The target is an HTH asnC-type domain-containing protein from Betaproteobacteria.

Target sequence: MLDAYDRKLLALLQEDARQTHDALAEAVNLSPTAVTRRLKRLRSEGIIRREVALVDPALFGRTLRLVVNVMLQRAQAPLVDAFKAAMDAAPEVMECYNVTGRPDFVLMVLVRDMGDYERFARAHLMNNPHVREFESLVVINTCKYRTAVPADPD

Starting minibinder sequence: SEREWDLTVYIEYEGEKAKVKVEGGFFYVEFLGEKLKINTKEFYAFLSELIKKYNISFILIFKPKN

In silico complex, binder last:
Amino acid sequence: MLDAYDRKLLALLQEDARQTHDALAEAVNLSPTAVTRRLKRLRSEGIIRREVALVDPALFGRTLRLVVNVMLQRAQAPLVDAFKAAMDAAPEVMECYNVTGRPDFVLMVLVRDMGDYERFARAHLMNNPHVREFESLVVINTCKYRTAVPADPD
Amino acid sequence: SEREWDLTVYIEYEGEKAKVKVEGGFFYVEFLGEKLKINTKEFYAFLSELIKKYNISFILIFKPKN
């Protein structure tokens, strides 16, 4: 499905999607027309899933990030699915992972301050009958955040 | 139906741990020889100040009562 040219294009686009087709063509040794056709195919086939801008949350006053470990009453499929749906609907939840280990879910929550967090936690965790307990860890720094899928060295 | 929840708080600053006890709708905080009694509403404002001003690490654990 993906050839070496496709892989090079994807690597470049994951670092900066605003490159011109001429710049991409030069970088991968293709014509601009060939780049255009490949990018059209990569998008239409869903290989490039989304193209979005990343913004500074502080511009919206959202400077507090928390890691939240959630333990359900029971780790059975109906409760897991119900909790996942509730988190999908909560805009404060930036990431929701169903994990192995002690917690059933790990959330990344983005809010304005601890008062805002209390309101979120009450509405979406404390008032959720499937939640047995949860613990909240304040993120002091986001030391690294990457979206680019690492490529094999070969 | 609303459940009542206990909150356990672990606060650590420069290797010093705070003692926090929740009782009767108040938070009793002991840290570096200081003692504070603050209501629940004020406690979350207090935590926000700890983050902003002192970059203090803490963990909040919520469990239902009983």

All structures and effects on binding described here are computational predictions, not measurements.

Does the binder's Ser57Met variant have less affinity for the target than the starting design? No, it is predicted to have about the same. Ser57 sits on the binder's fifth strand and rests against the target's Ile140. Methionine is longer and more hydrophobic, yet it only grazes that isoleucine, so its extra length seems to find no use. The starting design remains the reference, meaning the best design so far, on which each new substitution is made.

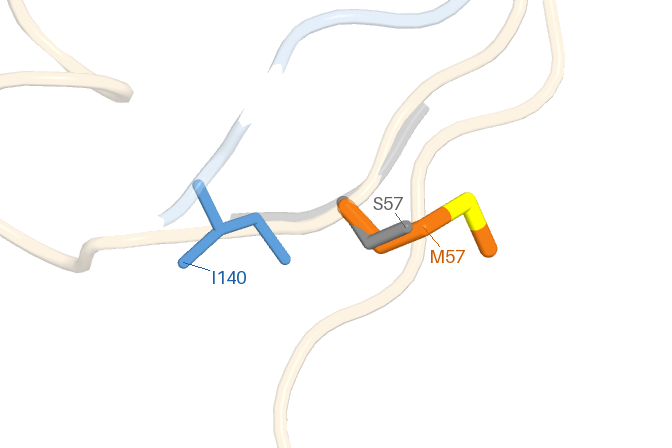
Ser57Met beside the target's Ile140, with the old side chain in gray, the new one in orange and the target in blue. The close-ups each come from a single predicted structure, whose polar contacts are dashed; the text goes by what most predictions agree on, which may be fewer bonds.

Is Ser48Val likely to harm binding? Yes, it is predicted to be harmful. Ser48, on the binder's first helix, forms a hydrogen bond to the backbone of the target's Met114. With valine there, the binder can no longer be placed on the target with confidence. Valine's branched, nonpolar side chain cannot make that bond, which is a plausible cause.

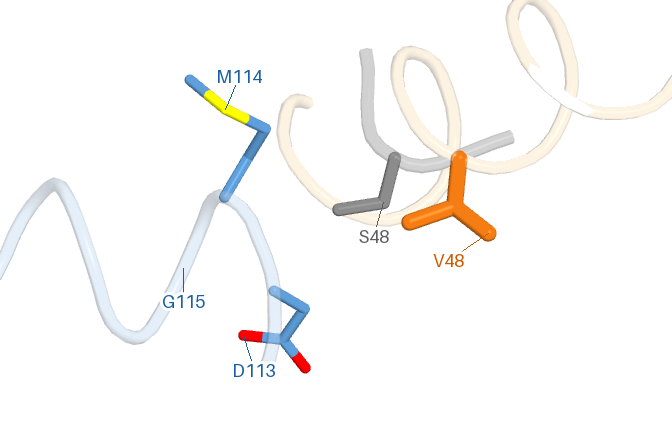
Ser48Val, laid onto the earlier design's pose, near the target's Asp113, Met114 and Gly115.

Is Trp5Phe positive, negative or null for affinity? Negative, by the prediction. Trp5, on the binder's first strand, lies against the target's Met126 and Phe134 and hydrogen-bonds to the backbone of that methionine. Phenylalanine is still aromatic, but it is smaller and lacks tryptophan's ring NH. The variant has no reliable modelled position, so the cost could come from the missing bond, the smaller surface or both.

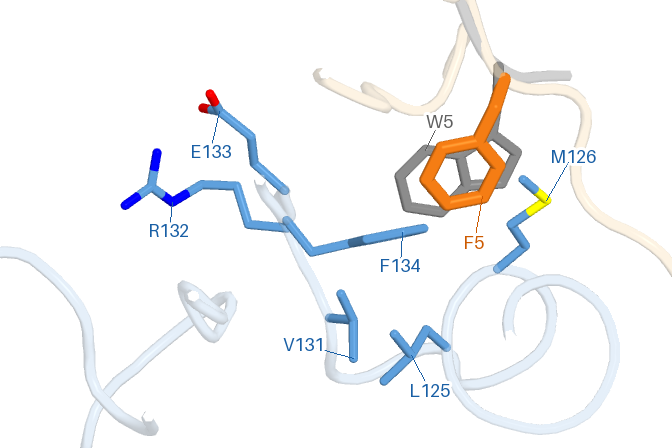
Trp5Phe among target residues including Met126, Val131 and Phe134.

Does the Trp5Leu variant show enhanced affinity over the reference? No, its computed affinity is diminished. Leucine could in principle suit the target's greasy Met126 and Phe134, but it offers neither tryptophan's broad, flat face nor its hydrogen bond donor. The predicted complex is too uncertain to show what leucine touches.

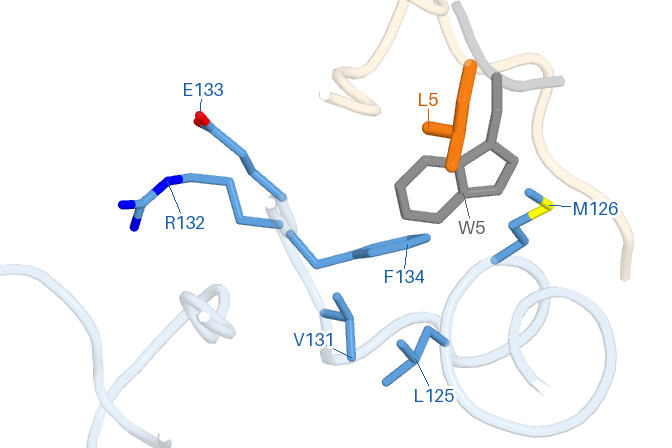
Trp5Leu with the target's Leu125, Met126, Phe134 and nearby residues.

Would Leu60Asn tighten or loosen the grip on the target? The prediction is that it loosens it. Leu60, on the binder's fifth strand, pairs with the target's Ser136 through a backbone hydrogen bond. Asparagine has the same backbone atoms, yet no dependable binding arrangement emerges. This suggests that the hydrophobic side chain matters too, perhaps by holding the strand in place.

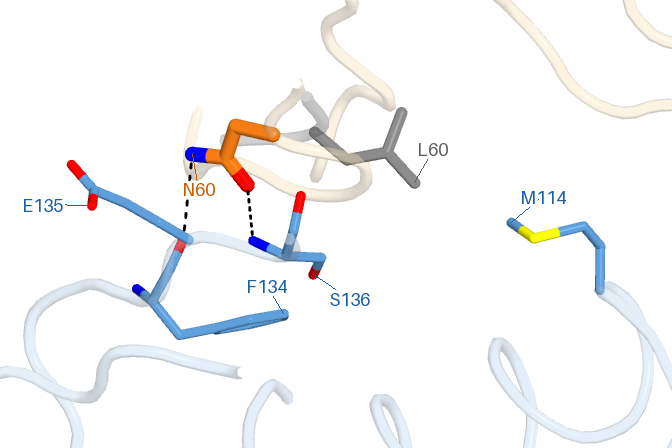
Leu60Asn near the target's Met114, Phe134, Glu135 and Ser136.

Does Trp5Met improve recognition of the target? No, modelled recognition worsens. Flexible methionine cannot reproduce tryptophan's hydrogen bond to the target's Met126, and the binder's placement is again unclear. Phenylalanine, leucine and methionine all fall short, so in the starting design this position appears to need more than hydrophobicity.

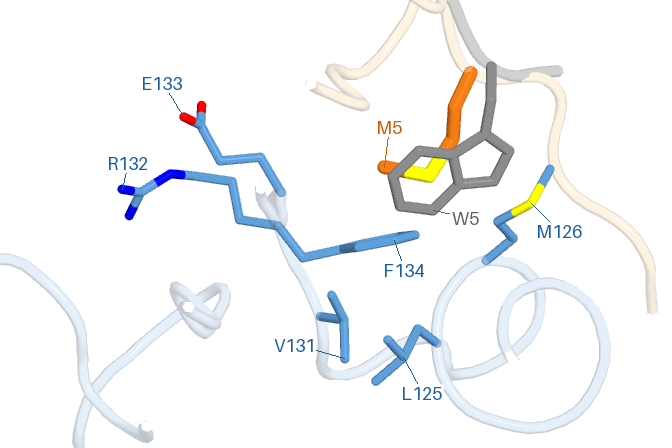
Trp5Met facing the target patch around Met126 and Phe134.

Does the Ile56Pro variant retain less affinity than the reference? No, it is predicted to have far more. Position 56 lies in the binder loop just before the fifth strand, and neither isoleucine nor proline makes a lasting contact with the target, so contacts do not explain the gain. Proline restricts the backbone and may set the loop in a shape that presents the strand well. Ile56Pro is carried forward as the new reference.

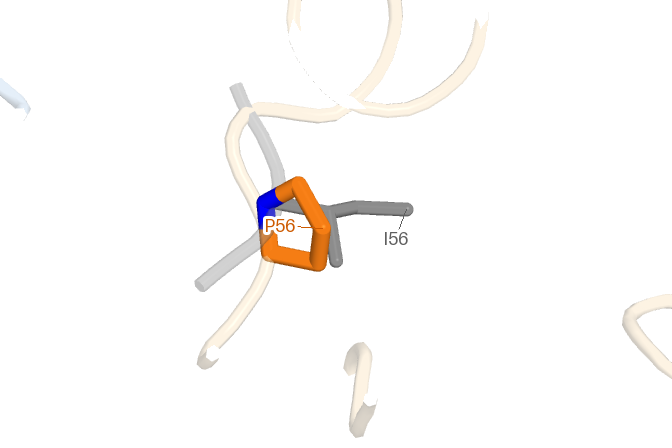
Ile56Pro, with no target residue close enough to be drawn.

Is Phe58Ile likely to be harmful to binding? No, a large benefit is predicted. On the binder's fifth strand, Phe58 leans on the target's Met114 and Val138. Isoleucine gives up the methionine, stays against Val138 and adds a backbone hydrogen bond with it. Isoleucine favors strand geometry, and its smaller size may let the two strands draw together.

The interface shifts elsewhere too. The binder's Asn55 gains a hydrogen bond to the backbone of the target's Ile140, and the binder's Trp5 reaches the target's Arg132 and Glu133. Meanwhile the binder's Arg3, Ile51 and Ile61 lose touch with the target's Pro129, Val138 and Glu133, respectively. The reference becomes Ile56Pro+Phe58Ile.

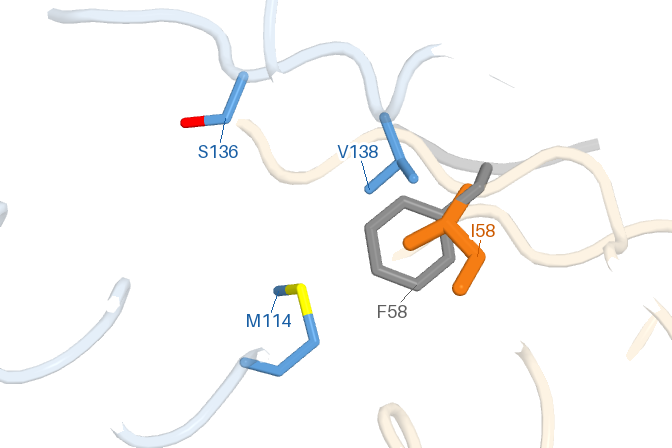
Phe58Ile beside the target's Met114, Ser136 and Val138.

How does Phe46Tyr rate for affinity: positive, negative or null? Null, as computed. Position 46 is on the binder's first helix, and neither ring engages the target consistently. Tyrosine's added hydroxyl seems to have no partner across the interface, and the reference keeps phenylalanine.

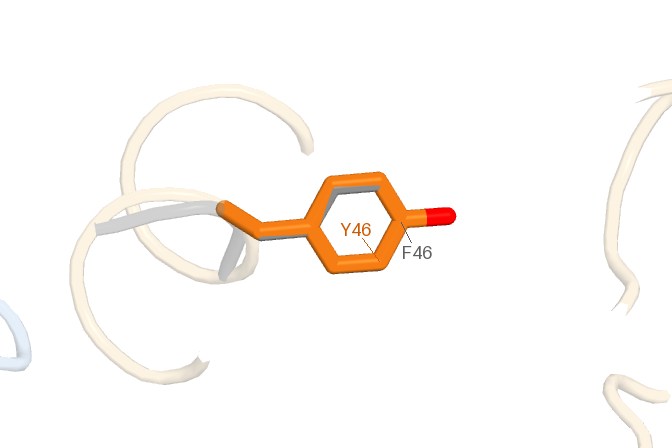
Phe46Tyr, with no target residue near enough to appear.

Does the Phe62Leu variant show higher affinity than the reference? No, the predicted affinity is comparable. At this fifth-strand position, leucine keeps both the packing against the target's Met126 and Phe134 and the backbone hydrogen bond with Phe134. The binder's Ile51 and Ile61 also pick up contacts with the target's Val138 and Glu135, respectively. An aromatic ring appears unnecessary here, but with no clear gain, Phe62 stays.

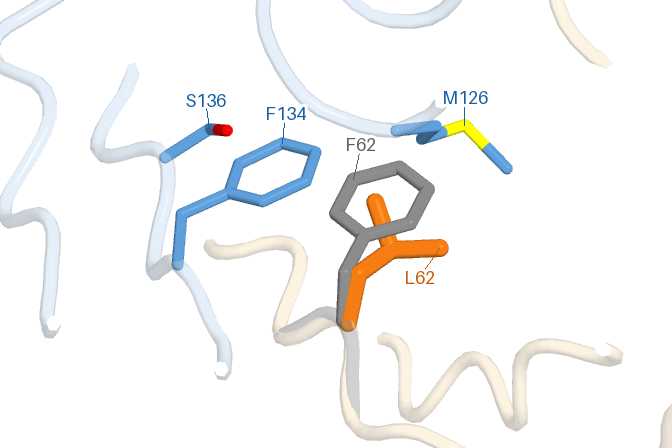
Phe62Leu with the target's Met126, Phe134 and Ser136.

Would Glu2Thr tighten or loosen the binder's hold? Neither, according to the prediction. Glu2, in the loop at the binder's N-terminus, only brushes the target's Asn127, and threonine has no persistent contact at all. There is apparently little to lose at this fringe, and the reference is unchanged.

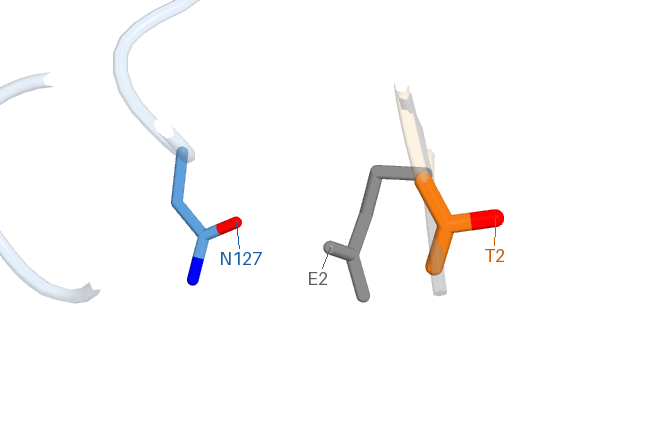
Glu2Thr near the target's Asn127.

Does Trp5Phe, now made on Ile56Pro+Phe58Ile, confer improved recognition? No, predicted recognition is essentially unaffected. Phenylalanine still sits against the target's Met126 and Phe134, though it loses the hydrogen bond to Met126 and the contacts with the target's Arg132 and Glu133. The same substitution hurts the starting design, so a better-seated fifth strand may make the binder less dependent on tryptophan. The reference keeps Trp5.

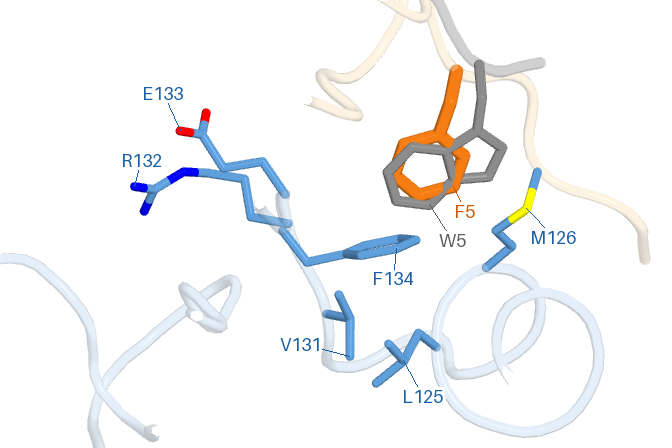
Trp5Phe alongside target residues including Met126, Arg132, Glu133 and Phe134.

Does Leu60Asn leave the current reference with less affinity? Yes, it is expected to retain less. Asparagine preserves the backbone pairing with the target's Ser136 and even adds another hydrogen bond to that residue. The binder's Phe62 gains contact with the target's Tyr117, while its Trp5 loses the target's Arg132. Asparagine is a poor strand former and is costly to take out of water, which may outweigh the new bond and would fit its showing in both backgrounds. Leucine stays.

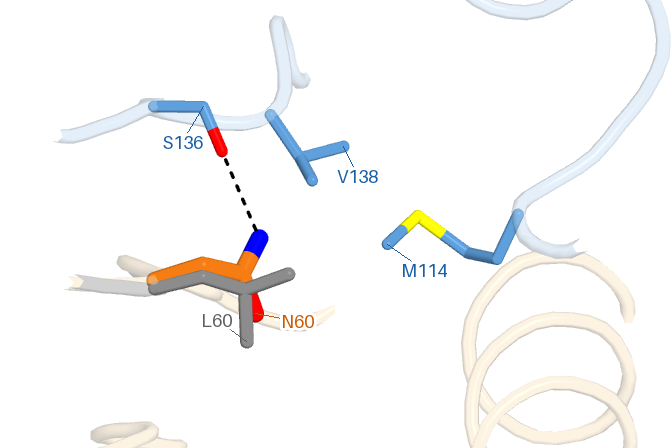
Leu60Asn beside the target's Met114, Ser136 and Val138.

Is Ser48Asp likely to hurt binding? No, it is modelled as neutral. Like serine, aspartate hydrogen-bonds to the backbone of the target's Met114. It also presses against that residue and the target's Asp113, which brings two negative charges close. Elsewhere, the binder's Trp5 and Ile51 lose the target's Arg132 and Leu64, respectively. Gains and costs may cancel, and Ser48 is retained. Together with the valine trial, though that uses an earlier reference, this suggests the position favors a hydrogen-bonding side chain.

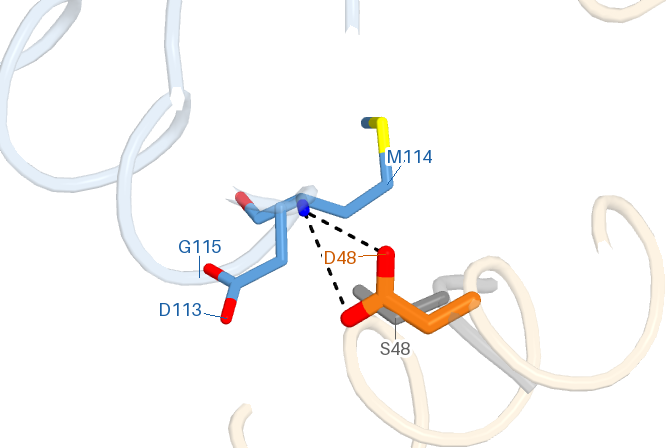
Ser48Asp next to the target's Asp113, Met114 and Gly115.

Does Arg3Ala count as positive, negative or null for affinity? The computed effect is null. Arg3, in the binder's N-terminal loop, hydrogen-bonds to the backbone of the target's Val131, whereas alanine makes no regular contact. A bond from a flexible terminal loop may be worth little, since water can take its place. The reference is left as it is.

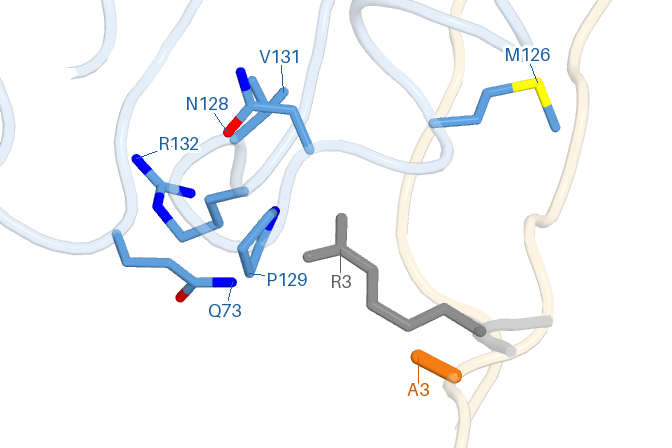
Arg3Ala near target residues including Asn128, Pro129 and Val131.

Does the Phe62Val variant have enhanced affinity over the reference? No, the two are predicted to be comparable. Valine keeps the backbone hydrogen bond and packing with the target's Phe134 but no longer reaches its Met126. The binder's Trp5 also slips off the target's Glu133 and Phe134, while its Ile61 meets the target's Glu135. As with leucine, strand pairing plus some hydrophobic contact seems sufficient. The substitution is not carried forward.

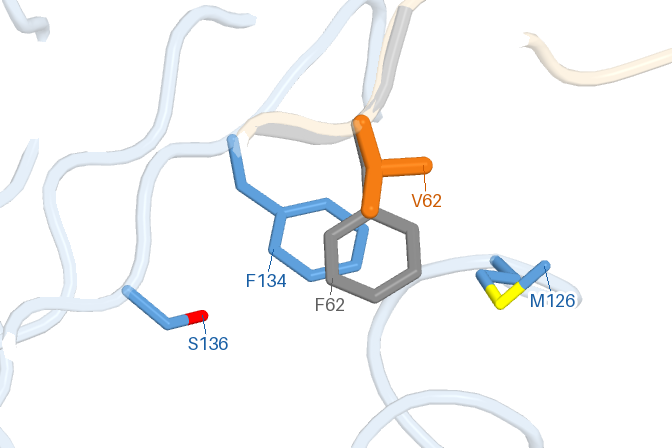
Phe62Val with the target's Met126, Phe134 and Ser136.

Would Lys63Arg strengthen or weaken the grip on the target? Neither is predicted. Lys63, on the binder's fifth strand, lies along the target's Glu133. Arginine keeps that contact and adds a salt bridge, but it also approaches the target's positively charged Arg102, and the binder's Trp5 loses contact with Glu133. Repulsion may offset the attraction, and lysine remains.

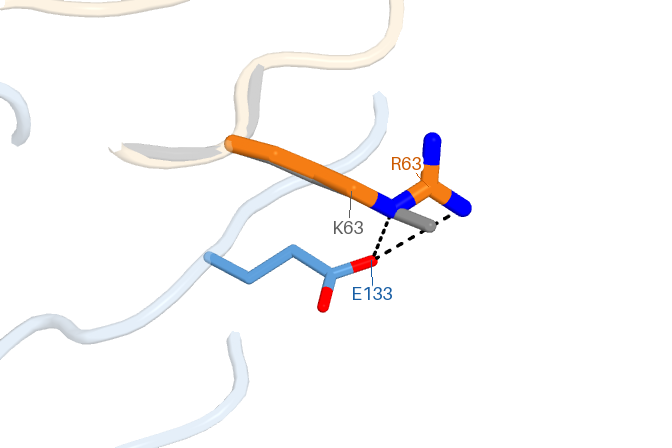
Lys63Arg beside the target's Glu133.

Does Pro64Ala confer improved recognition of the target? Yes, modelled recognition improves. At the end of the binder's fifth strand, Pro64 only skims the target's Arg132 and Glu133. Alanine settles against Arg132 and forms a backbone hydrogen bond with it. Proline has no backbone NH to donate, so replacing it probably lets the strand pairing run further.

The binder's Arg3, Trp5 and Ile61 also gain contacts with the target's Pro129, Val131 and Glu135, respectively, although Trp5 loses the target's Glu133. Pro64Ala joins the reference.

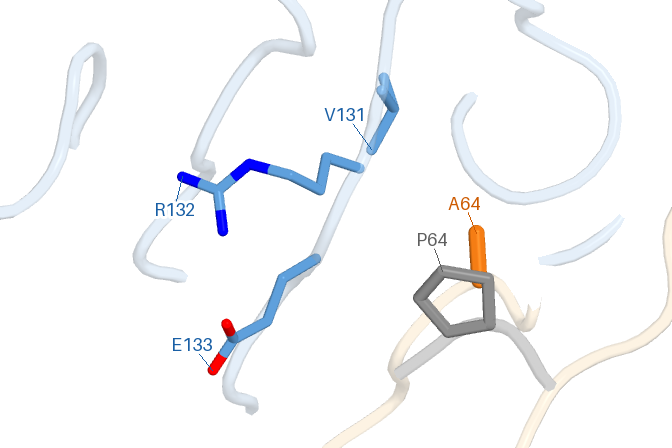
Pro64Ala with the target's Val131, Arg132 and Glu133.

Does the Asn55Leu variant retain less affinity than the reference? Yes, far less is predicted. Asn55, in the binder loop leading into the fifth strand, nestles against the target's Ile140 and hydrogen-bonds to its backbone. Leucine is similar in size but has no polar side-chain atoms, and it makes only a glancing contact. The hydrogen bond probably fastens this end of the strand, a job that a hydrophobic side chain cannot do even beside an isoleucine. Asn55 stays.

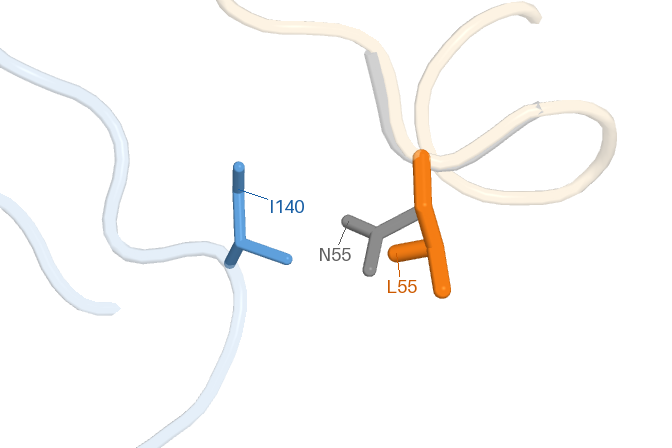
Asn55Leu beside the target's Ile140.

The best design of the series is Ile56Pro+Phe58Ile+Pro64Ala. It is predicted to bind far better than the starting design, and its interface is modelled with confidence.

Final sequence: SEREWDLTVYIEYEGEKAKVKVEGGFFYVEFLGEKLKINTKEFYAFLSELIKKYNPSIILIFKAKN

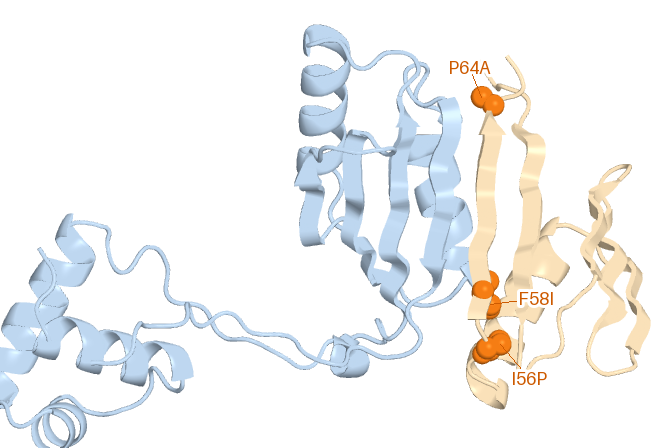
The whole final complex, with the target in pale blue, the binder in pale orange and the side chains changed by Ile56Pro+Phe58Ile+Pro64Ala as orange spheres.

For this target, the predictions favor a binder strand that pairs, backbone to backbone, with the target's Arg132, Phe134, Ser136 and Val138. Along that binder strand they prefer isoleucine to phenylalanine at 58, hydrophobic leucine at 60 and a residue with a free backbone NH, such as alanine, at 64. Position 62 accepts hydrophobic side chains of several sizes. In the loop before the strand, they favor proline at 56 and a hydrogen-bonding asparagine at 55.

Beside the strand, the modelled binder covers the target's Met114 with its helix residues Tyr44, Leu47 and Ile51, none of them varied here, and bonds to that methionine's backbone through a small polar side chain at 48. The target's Met126 and Phe134 are met by an aromatic ring at binder position 5, where tryptophan is the safest choice and phenylalanine is tolerated only in the improved background.

The substitutions tried at binder positions 2, 3, 46, 57 and 63 make little predicted difference, even when they add a salt bridge. The predictions advise against replacing the polar side chains at 48 and 55 with hydrophobic ones, putting asparagine at 60, and leaving a proline where the strand needs to donate a hydrogen bond.